The target was a GNAT family acetyltransferase from Listeria.

Target sequence: MTQLTFRNGTEQDTTLILRFITELAIHEGIEKDVVATEPGLHKALFQEKSAEVIIAEYEGKPVGFALFFHNFSTLLGKKGLYLEDLYIIPEMRGKGFGTQFFSYLSKLALERDCGRFEWWCLNENKSGMDFYEKIGAEKMSEWTVHRLTKAEMEKLSNL

Starting minibinder: NIARGPEIRDAGDYQLLKYVRKDGTALVAILRTGENAENYIPEEYRPQFLDFPDEAAAERFIDAFAAAQ

The predicted pose of the binder on its target:
């Protein structure tokens, strides 16, 4: 059975992490929206620790990553794990590696006493939705995401 | 619609990723490397994305860019 190994991302991975973010954006056709930089990522991930990264390896080579952080559930009284990005290089897809990523992250969430594990998925992403249903995820359709942009935050902060 | 890539070329403080699309056009991503920047200006570190009519044009750009570093 083909298996990934996982390791924590370190400062030595900053170039690799930016490359994977860029690859993800290219494959989604949104590369022009990428404003992330190596110095910015280094500061955010390894100095400020605003998010964490794990690197997936196959035969000693990096083949993907996941970027995640903690949110909180007041009803559970526990932190949660929130998955922001998950990427596997195209030549490694269709091998069950998505399941291995979610298995690893679920174990991490349990080890950290997280009460839930969450992410977003575009409604039109049918293959993603099918995969998430297959691994047992529940679609939280009762809730709607609301977001203020920086410009709107600035306006509101000056009232 | 990526047919092939990335092919990766390191050149000085940059890493270039070449992709060939299914329609035969090419994309080059230019990533500035280095986590510790003197006089950090985010706009100078943003990934750049350039489109080319074919792979040969992208290769000529990559060769010229690398030679200038």
């Amino acid at each position: 059975m083909t298996q990934l190994t996982f390791r924590n991302g370190t400062e030595q991975d900053t170039t690799l992490i930016l490359r994977f973010i860029t690859e993800l954006a290219i494959h989604e056709g949104i590369e022009k929206d990428v404003v992330a930089t190596e110095p910015g990522l280094h500061k955010a991930l390894f100095q400020e620790k605003s998010a964490e990264v794990i690197i997936a390896e196959y035969e000693g080579k990096p083949v993907g990553f996941a970027l995640f952080f903690h949110n909180f559930s007041t009803l559970l009284g526990k932190k949660g794990l929130y998955l922001e990005d998950l990427y596997i290089i195209p030549e490694m897809r269709g091998k069950g590696f998505g399941t291995q990523f979610f298995s690893y992250l679920s174990k991490l969430a349990l080890e950290r006493d997280c009460g839930r594990f969450e992410w977003w998925c575009l409604n039109e992403n049918k293959s993603g939705m099918d995969f998430y249903e297959k691994i047992g995820a529940e679609k939280m359709s009762e809730w709607t995401v609301h977001r203020l942009t920086k410009a709107e935050m600035e306006k509101l902060s000056n009232l | 619609n990526i047919a092939r890539g990335p092919e990766i070329r390191d050149a000085g403080d940059y890493q270039l990723l070449k992709y060939v699309r299914k329609d035969g056009t090419a994309l080059v991503a230019i990533l500035r490397t280095g986590e510790n920047a003197e006089n950090y200006i985010p706009e100078e570190y943003r990934p750049q994305f350039l489109d080319f009519p074919d792979e040969a044009a992208a290769e000529r750009f990559i060769d010229a860019f690398a030679a200038a570093q």

Nothing was measured in a lab: every structure and every effect described here was a computer prediction.

## Variant 1: Q15→Y

As a result of Q15→Y, predicted affinity decreased. The glutamine on binder strand 2 had only grazed target T15 and R19. Tyrosine packed against T15, but hydrogen bonds from the binder's G34 backbone to target E38 and from binder Y40 to target T37 disappeared. The ring may have nudged the binder out of position.

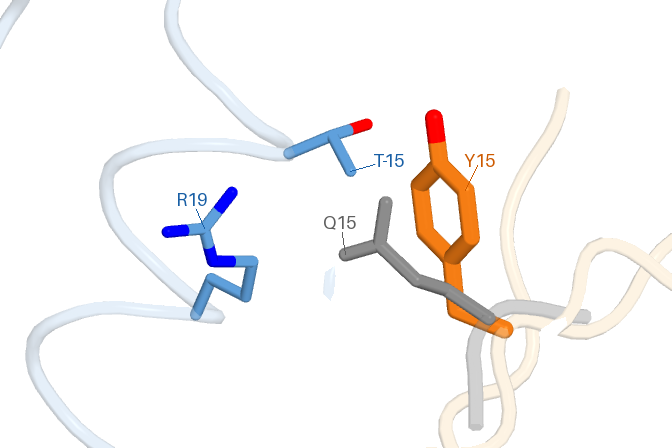
Q15→Y beside target T15 and R19, with the old side chain gray, the new one orange and target residues blue. The close-ups each come from a single predicted structure, whose polar contacts are dashed; the discussion ignores those that don't recur across predictions.

## Variant 2: L17→E + R21→E + F49→Y

According to the model, L17→E + R21→E + F49→Y likely diminished binding greatly, leaving no reliable placement for the binder. Its L17 (strand 2) had rested on target R19 and its F49 (strand 4) on target T22, I26, E31 and K32, while its R21 made no lasting contact. Making two hydrophobic contacts more polar was a plausible cause.

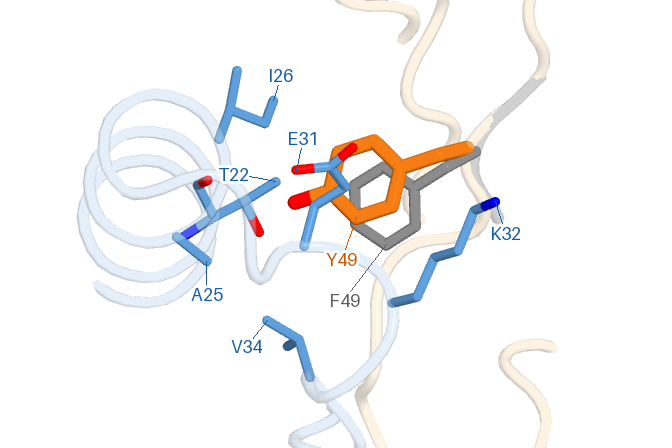
F49→Y laid onto the earlier pose, with target T22, A25, I26, E31, K32 and V34.

## Variant 3: Y19→N

For the Y19→N variant, modelled binding strength stayed about the same. Both side chains reached target I26 from binder strand 2, suggesting that the ring was dispensable. The parent sequence kept its tyrosine.

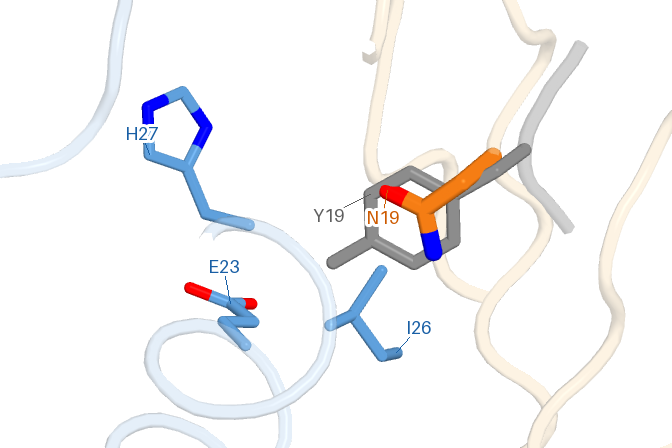
Y19→N with target E23, I26 and H27.

## Variant 4: E44→D

E44→D weakened predicted binding. The loop glutamate had no consistent partner, and the shorter aspartate merely brushed target T37. Binder Y40 and Y45 both lost contact with that threonine, so the loop may have shifted.

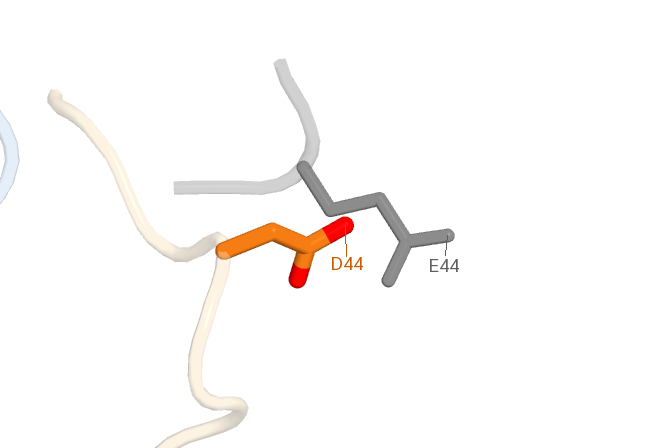
E44→D, with no target residue near enough to draw.

## Variant 5: P47→A

With P47→A, computed affinity fell sharply, and the binder could no longer be placed with confidence. This loop proline had leaned on target V34. Alanine offers less surface and more backbone freedom, either of which could have mattered.

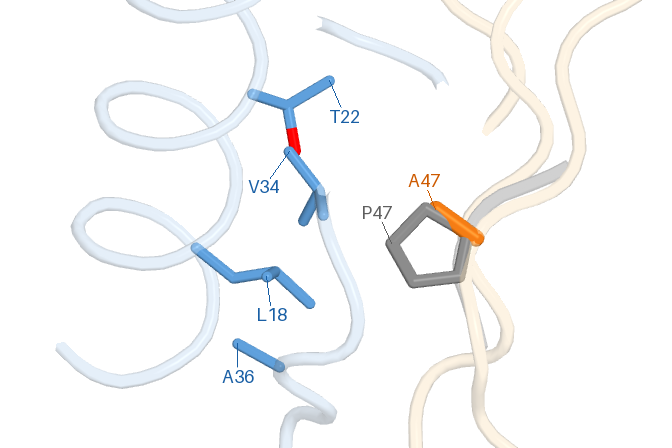
P47→A with target L18, T22, V34 and A36.

## Variant 6: L31→Y + G34→Y + Y45→F

The model indicated that L31→Y + G34→Y + Y45→F likely reduced binding severely, and it found no convincing complex. Binder L31 (strand 3) had packed against target R19 and T22. In the binder's loop, G34 had hydrogen-bonded to target E38, and Y45 had covered target T37 and P39. Crowding by the added rings was possible, but no substitution was tested alone.

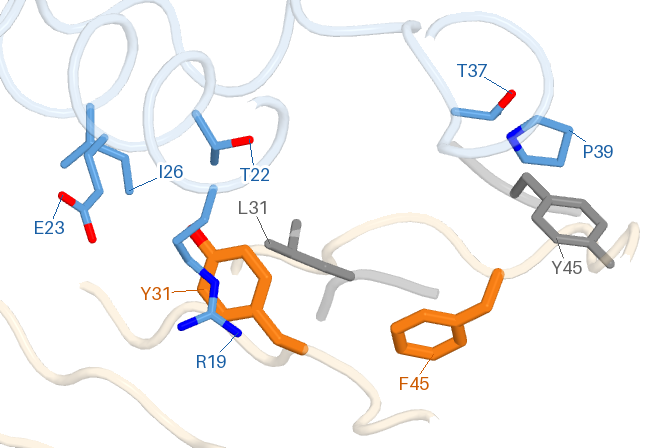
L31→Y and Y45→F with target R19, T22, E23, I26, T37 and P39.

## Variant 7: L17→P + P42→I + D51→N

For L17→P + P42→I + D51→N, expected binding strength shrank drastically and the pose became uncertain. Binder L17 had sat against target R19, while binder P42 and D51 only skimmed target T37 and K32, respectively. Proline lacks the backbone NH used in strand pairing, so it may have disrupted strand 2.

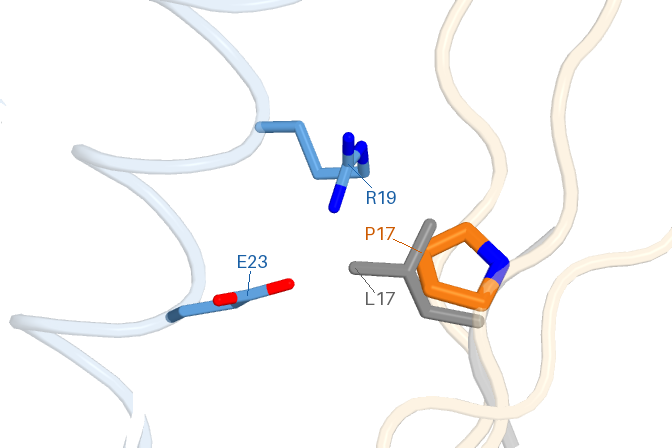
L17→P with target R19 and E23.

## Variant 8: I2→V + D10→R

I2→V + D10→R weakened binding in the prediction. Near the binder's N-terminus, I2 had spanned target I26 and H27, but the smaller valine reached only H27. Binder position 10, on strand 1, had no stable contact either way. Lost packing was the simplest explanation, though the charge reversal could have contributed.

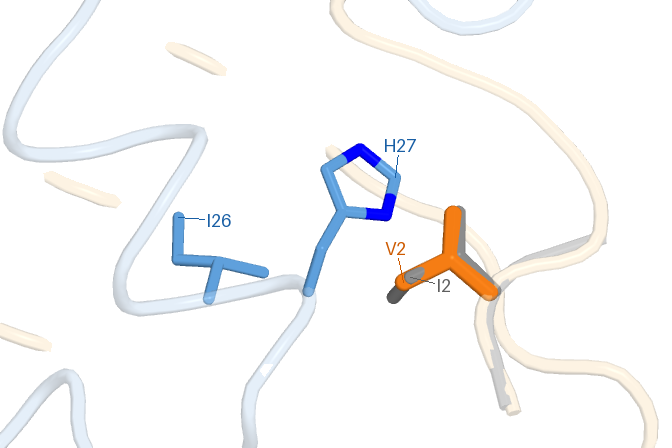
I2→V with target I26 and H27.

## Variant 9: Q15→E + Y40→N

Following Q15→E + Y40→N, predicted affinity dropped. Binder E15 gained a salt bridge to target R19, but N40 lost the tyrosine's hydrogen bond to target T37 and its packing against P39. Binder L31 also traded target R19 and T22 for L18. The losses apparently outweighed any benefit from the charge pair.

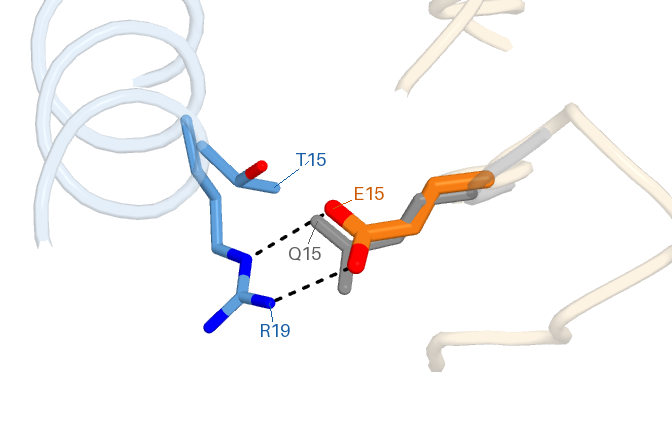
Q15→E with target T15 and R19.

## Variant 10: E35→Y + Y40→F

Going by the model, E35→Y + Y40→F likely diminished binding. In the binder's loop, Y35 lay against target E11, E38 and H42 but gave up the glutamate's hydrogen bond to T14. Binder F40 touched target T37 and P39, yet had no hydroxyl to bond with T37. Extra packing seemingly did not repay the lost hydrogen bonds.

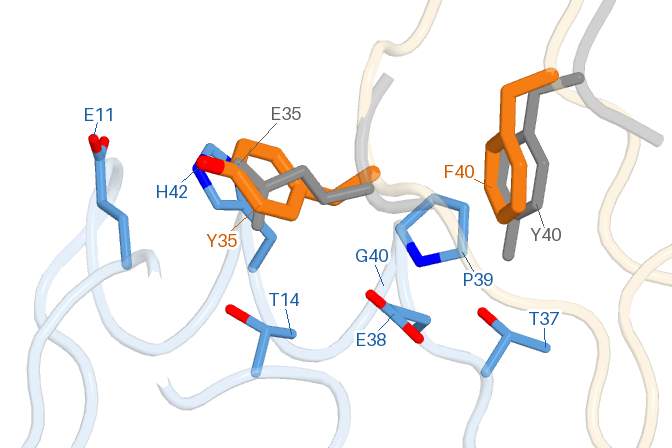
E35→Y + Y40→F with target E11, T14, T37, E38, P39, G40 and H42.

## Variant 11: G34→D + P42→E + I62→V

For G34→D + P42→E + I62→V, modelled binding strength grew, and this became the parent sequence. Binder D34 lost the backbone hydrogen bond to target E38, binder E42 grazed target V35 and T37, and V62, in the binder's helix, stayed off the interface.

The gains appeared elsewhere, as binder L31, T33 and E35 met target L18, T15 and E38, respectively. The loop may have settled differently, but the substituted residues' own contacts did not explain the result.

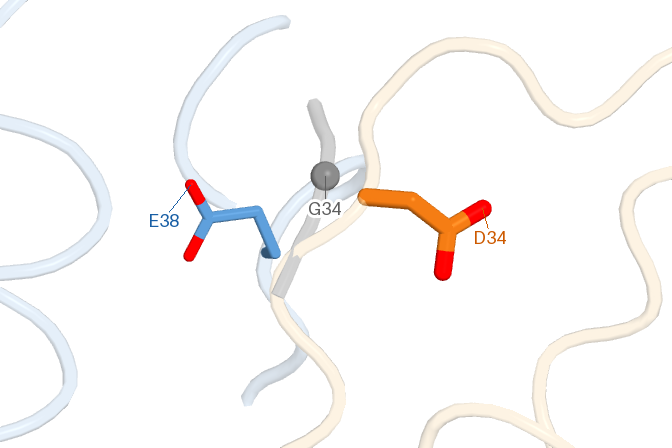
G34→D with target E38.

## Variant 12: R32→E

R32→E greatly weakened predicted binding relative to the new parent sequence, leaving no dependable pose. The arginine on binder strand 3 had made only glancing contact with target L18 and E38, too little to explain the loss. Repulsion between the new glutamate and target E38 was one possibility.

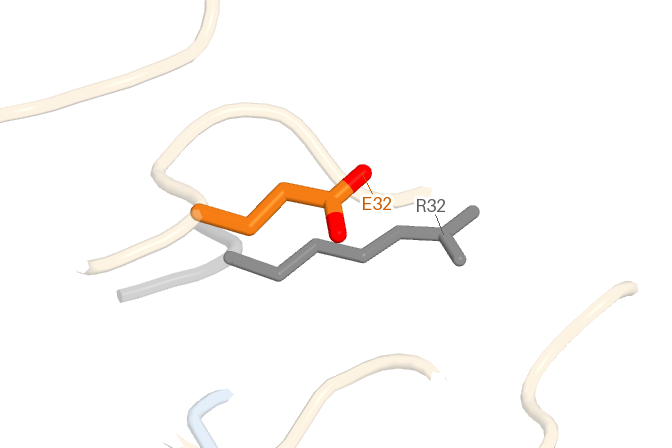
R32→E, with no target residue within drawing range.

## Variant 13: L31→W + Y40→Q + F49→N

As a result of L31→W + Y40→Q + F49→N, computed affinity plunged, and no trustworthy complex emerged. Binder L31 had fitted against target L18, R19 and T22, binder Y40 against target T37 and P39, and binder F49 against target T22, I26 and E31. Enlarging the leucine while removing both existing rings probably spoiled the fit at several points.

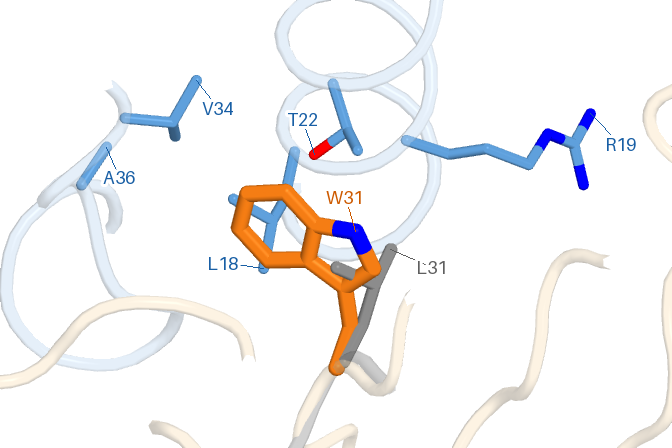
L31→W laid onto the earlier pose, with target L18, R19, T22, V34 and A36.

## Variant 14: A29→I + E35→Q + E42→K

The model suggested that A29→I + E35→Q + E42→K likely cut binding severely, with the pose unresolved. Binder A29 (strand 3) had lightly touched target T22 and I26, and binder E42 had skirted target V35 and T37. Binder Q35 removed a negative charge near target E38, but any relief may have been overwhelmed by the bulkier isoleucine or the charge reversal.

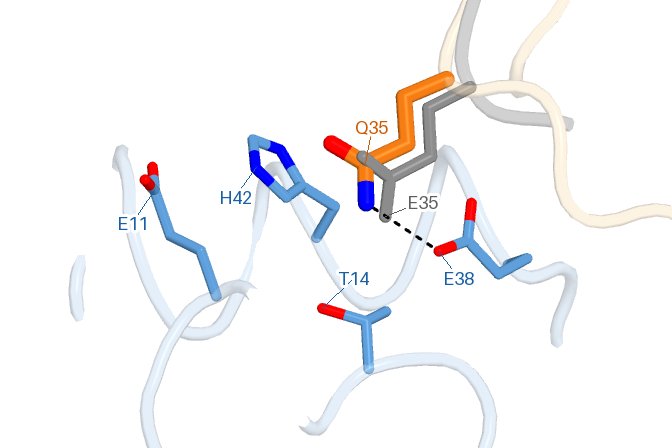
E35→Q with target E11, T14, E38 and H42.

## Variant 15: E35→L + A37→E

For E35→L + A37→E, predicted binding strength rose, and both substitutions entered the parent sequence. Leucine removed the like-charge pairing with target E38 and packed against E38, P39 and H42. Binder E37 just reached target H42 and Q47, where alanine had made no regular contact. The hydrogen bond to target T37 passed from binder Y40 to E42. Reduced repulsion and better packing plausibly helped, though neither loop substitution was isolated.

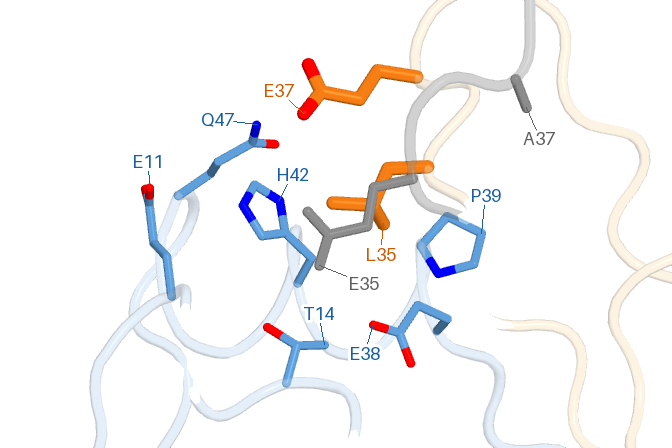
E35→L + A37→E with target E11, T14, E38, P39, H42 and Q47.

## Variant 16: Q15→M

Q15→M improved predicted binding and was kept. In the parent sequence, the glutamine had come to hydrogen-bond with target R19, whereas methionine packed against both T15 and R19. Binder Y40 took back the bond to target T37 from binder E42, while binder L31 and R46 lost contact with target R19 and V35, respectively. A flexible, nonpolar chain probably fitted here better than the rigid tyrosine, although that was tried in an earlier background.

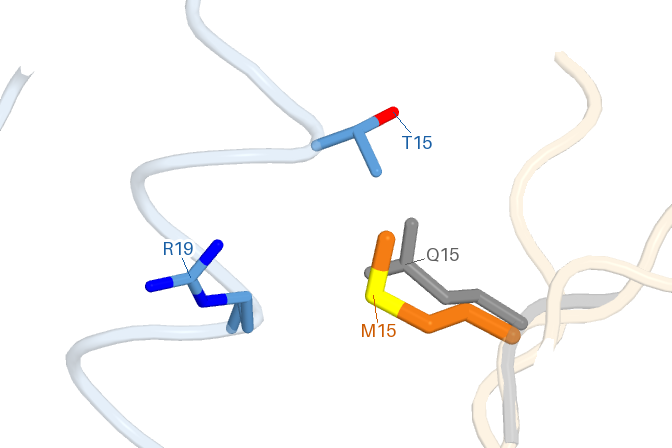
Q15→M with target T15 and R19.

## The best design and what the predictions favored

The best design carried Q15→M + G34→D + E35→L + A37→E + P42→E + I62→V. It was predicted to bind far better than the starting minibinder, with a confidently modelled interface.

Final sequence: NIARGPEIRDAGDYMLLKYVRKDGTALVAILRTDLNEENYIEEEYRPQFLDFPDEAAAERFVDAFAAAQ

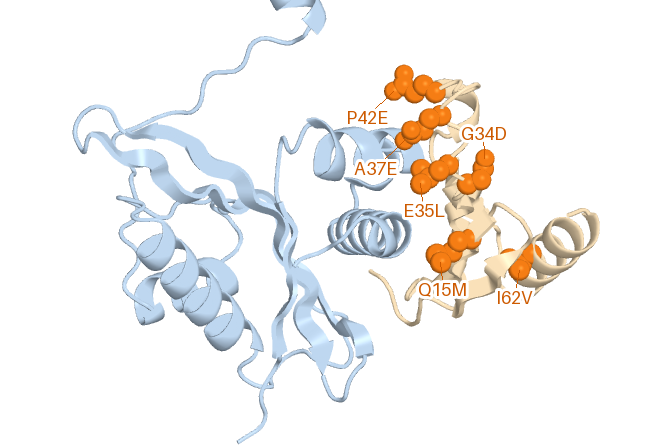
The final complex, with the target pale blue, the binder pale orange and side chains that differ from the start as orange spheres.

Along the target helix running through T15 to H27, the predictions favored a largely hydrophobic binder face. Binder M15 and L17 covered target R19, binder L31 met target L18 and T22, and binder I2, L27 and F49 gathered around target I26. Binder position 19 tolerated either tyrosine or asparagine.

Against target T37 to Q47, they favored a binder loop with leucine at 35, glutamate at 37 (hydrogen-bonded to target H42 and Q47 in the final model), and tyrosine at 40, offering both a ring and a hydroxyl.

The clearest things to avoid, each disfavored alone, were binder P47→A and R32→E, followed by Q15→Y and E44→D. With less certainty, because they came in combinations, the predictions also went against large rings at binder position 31, glutamate or proline at 17, and more polar residues at 49.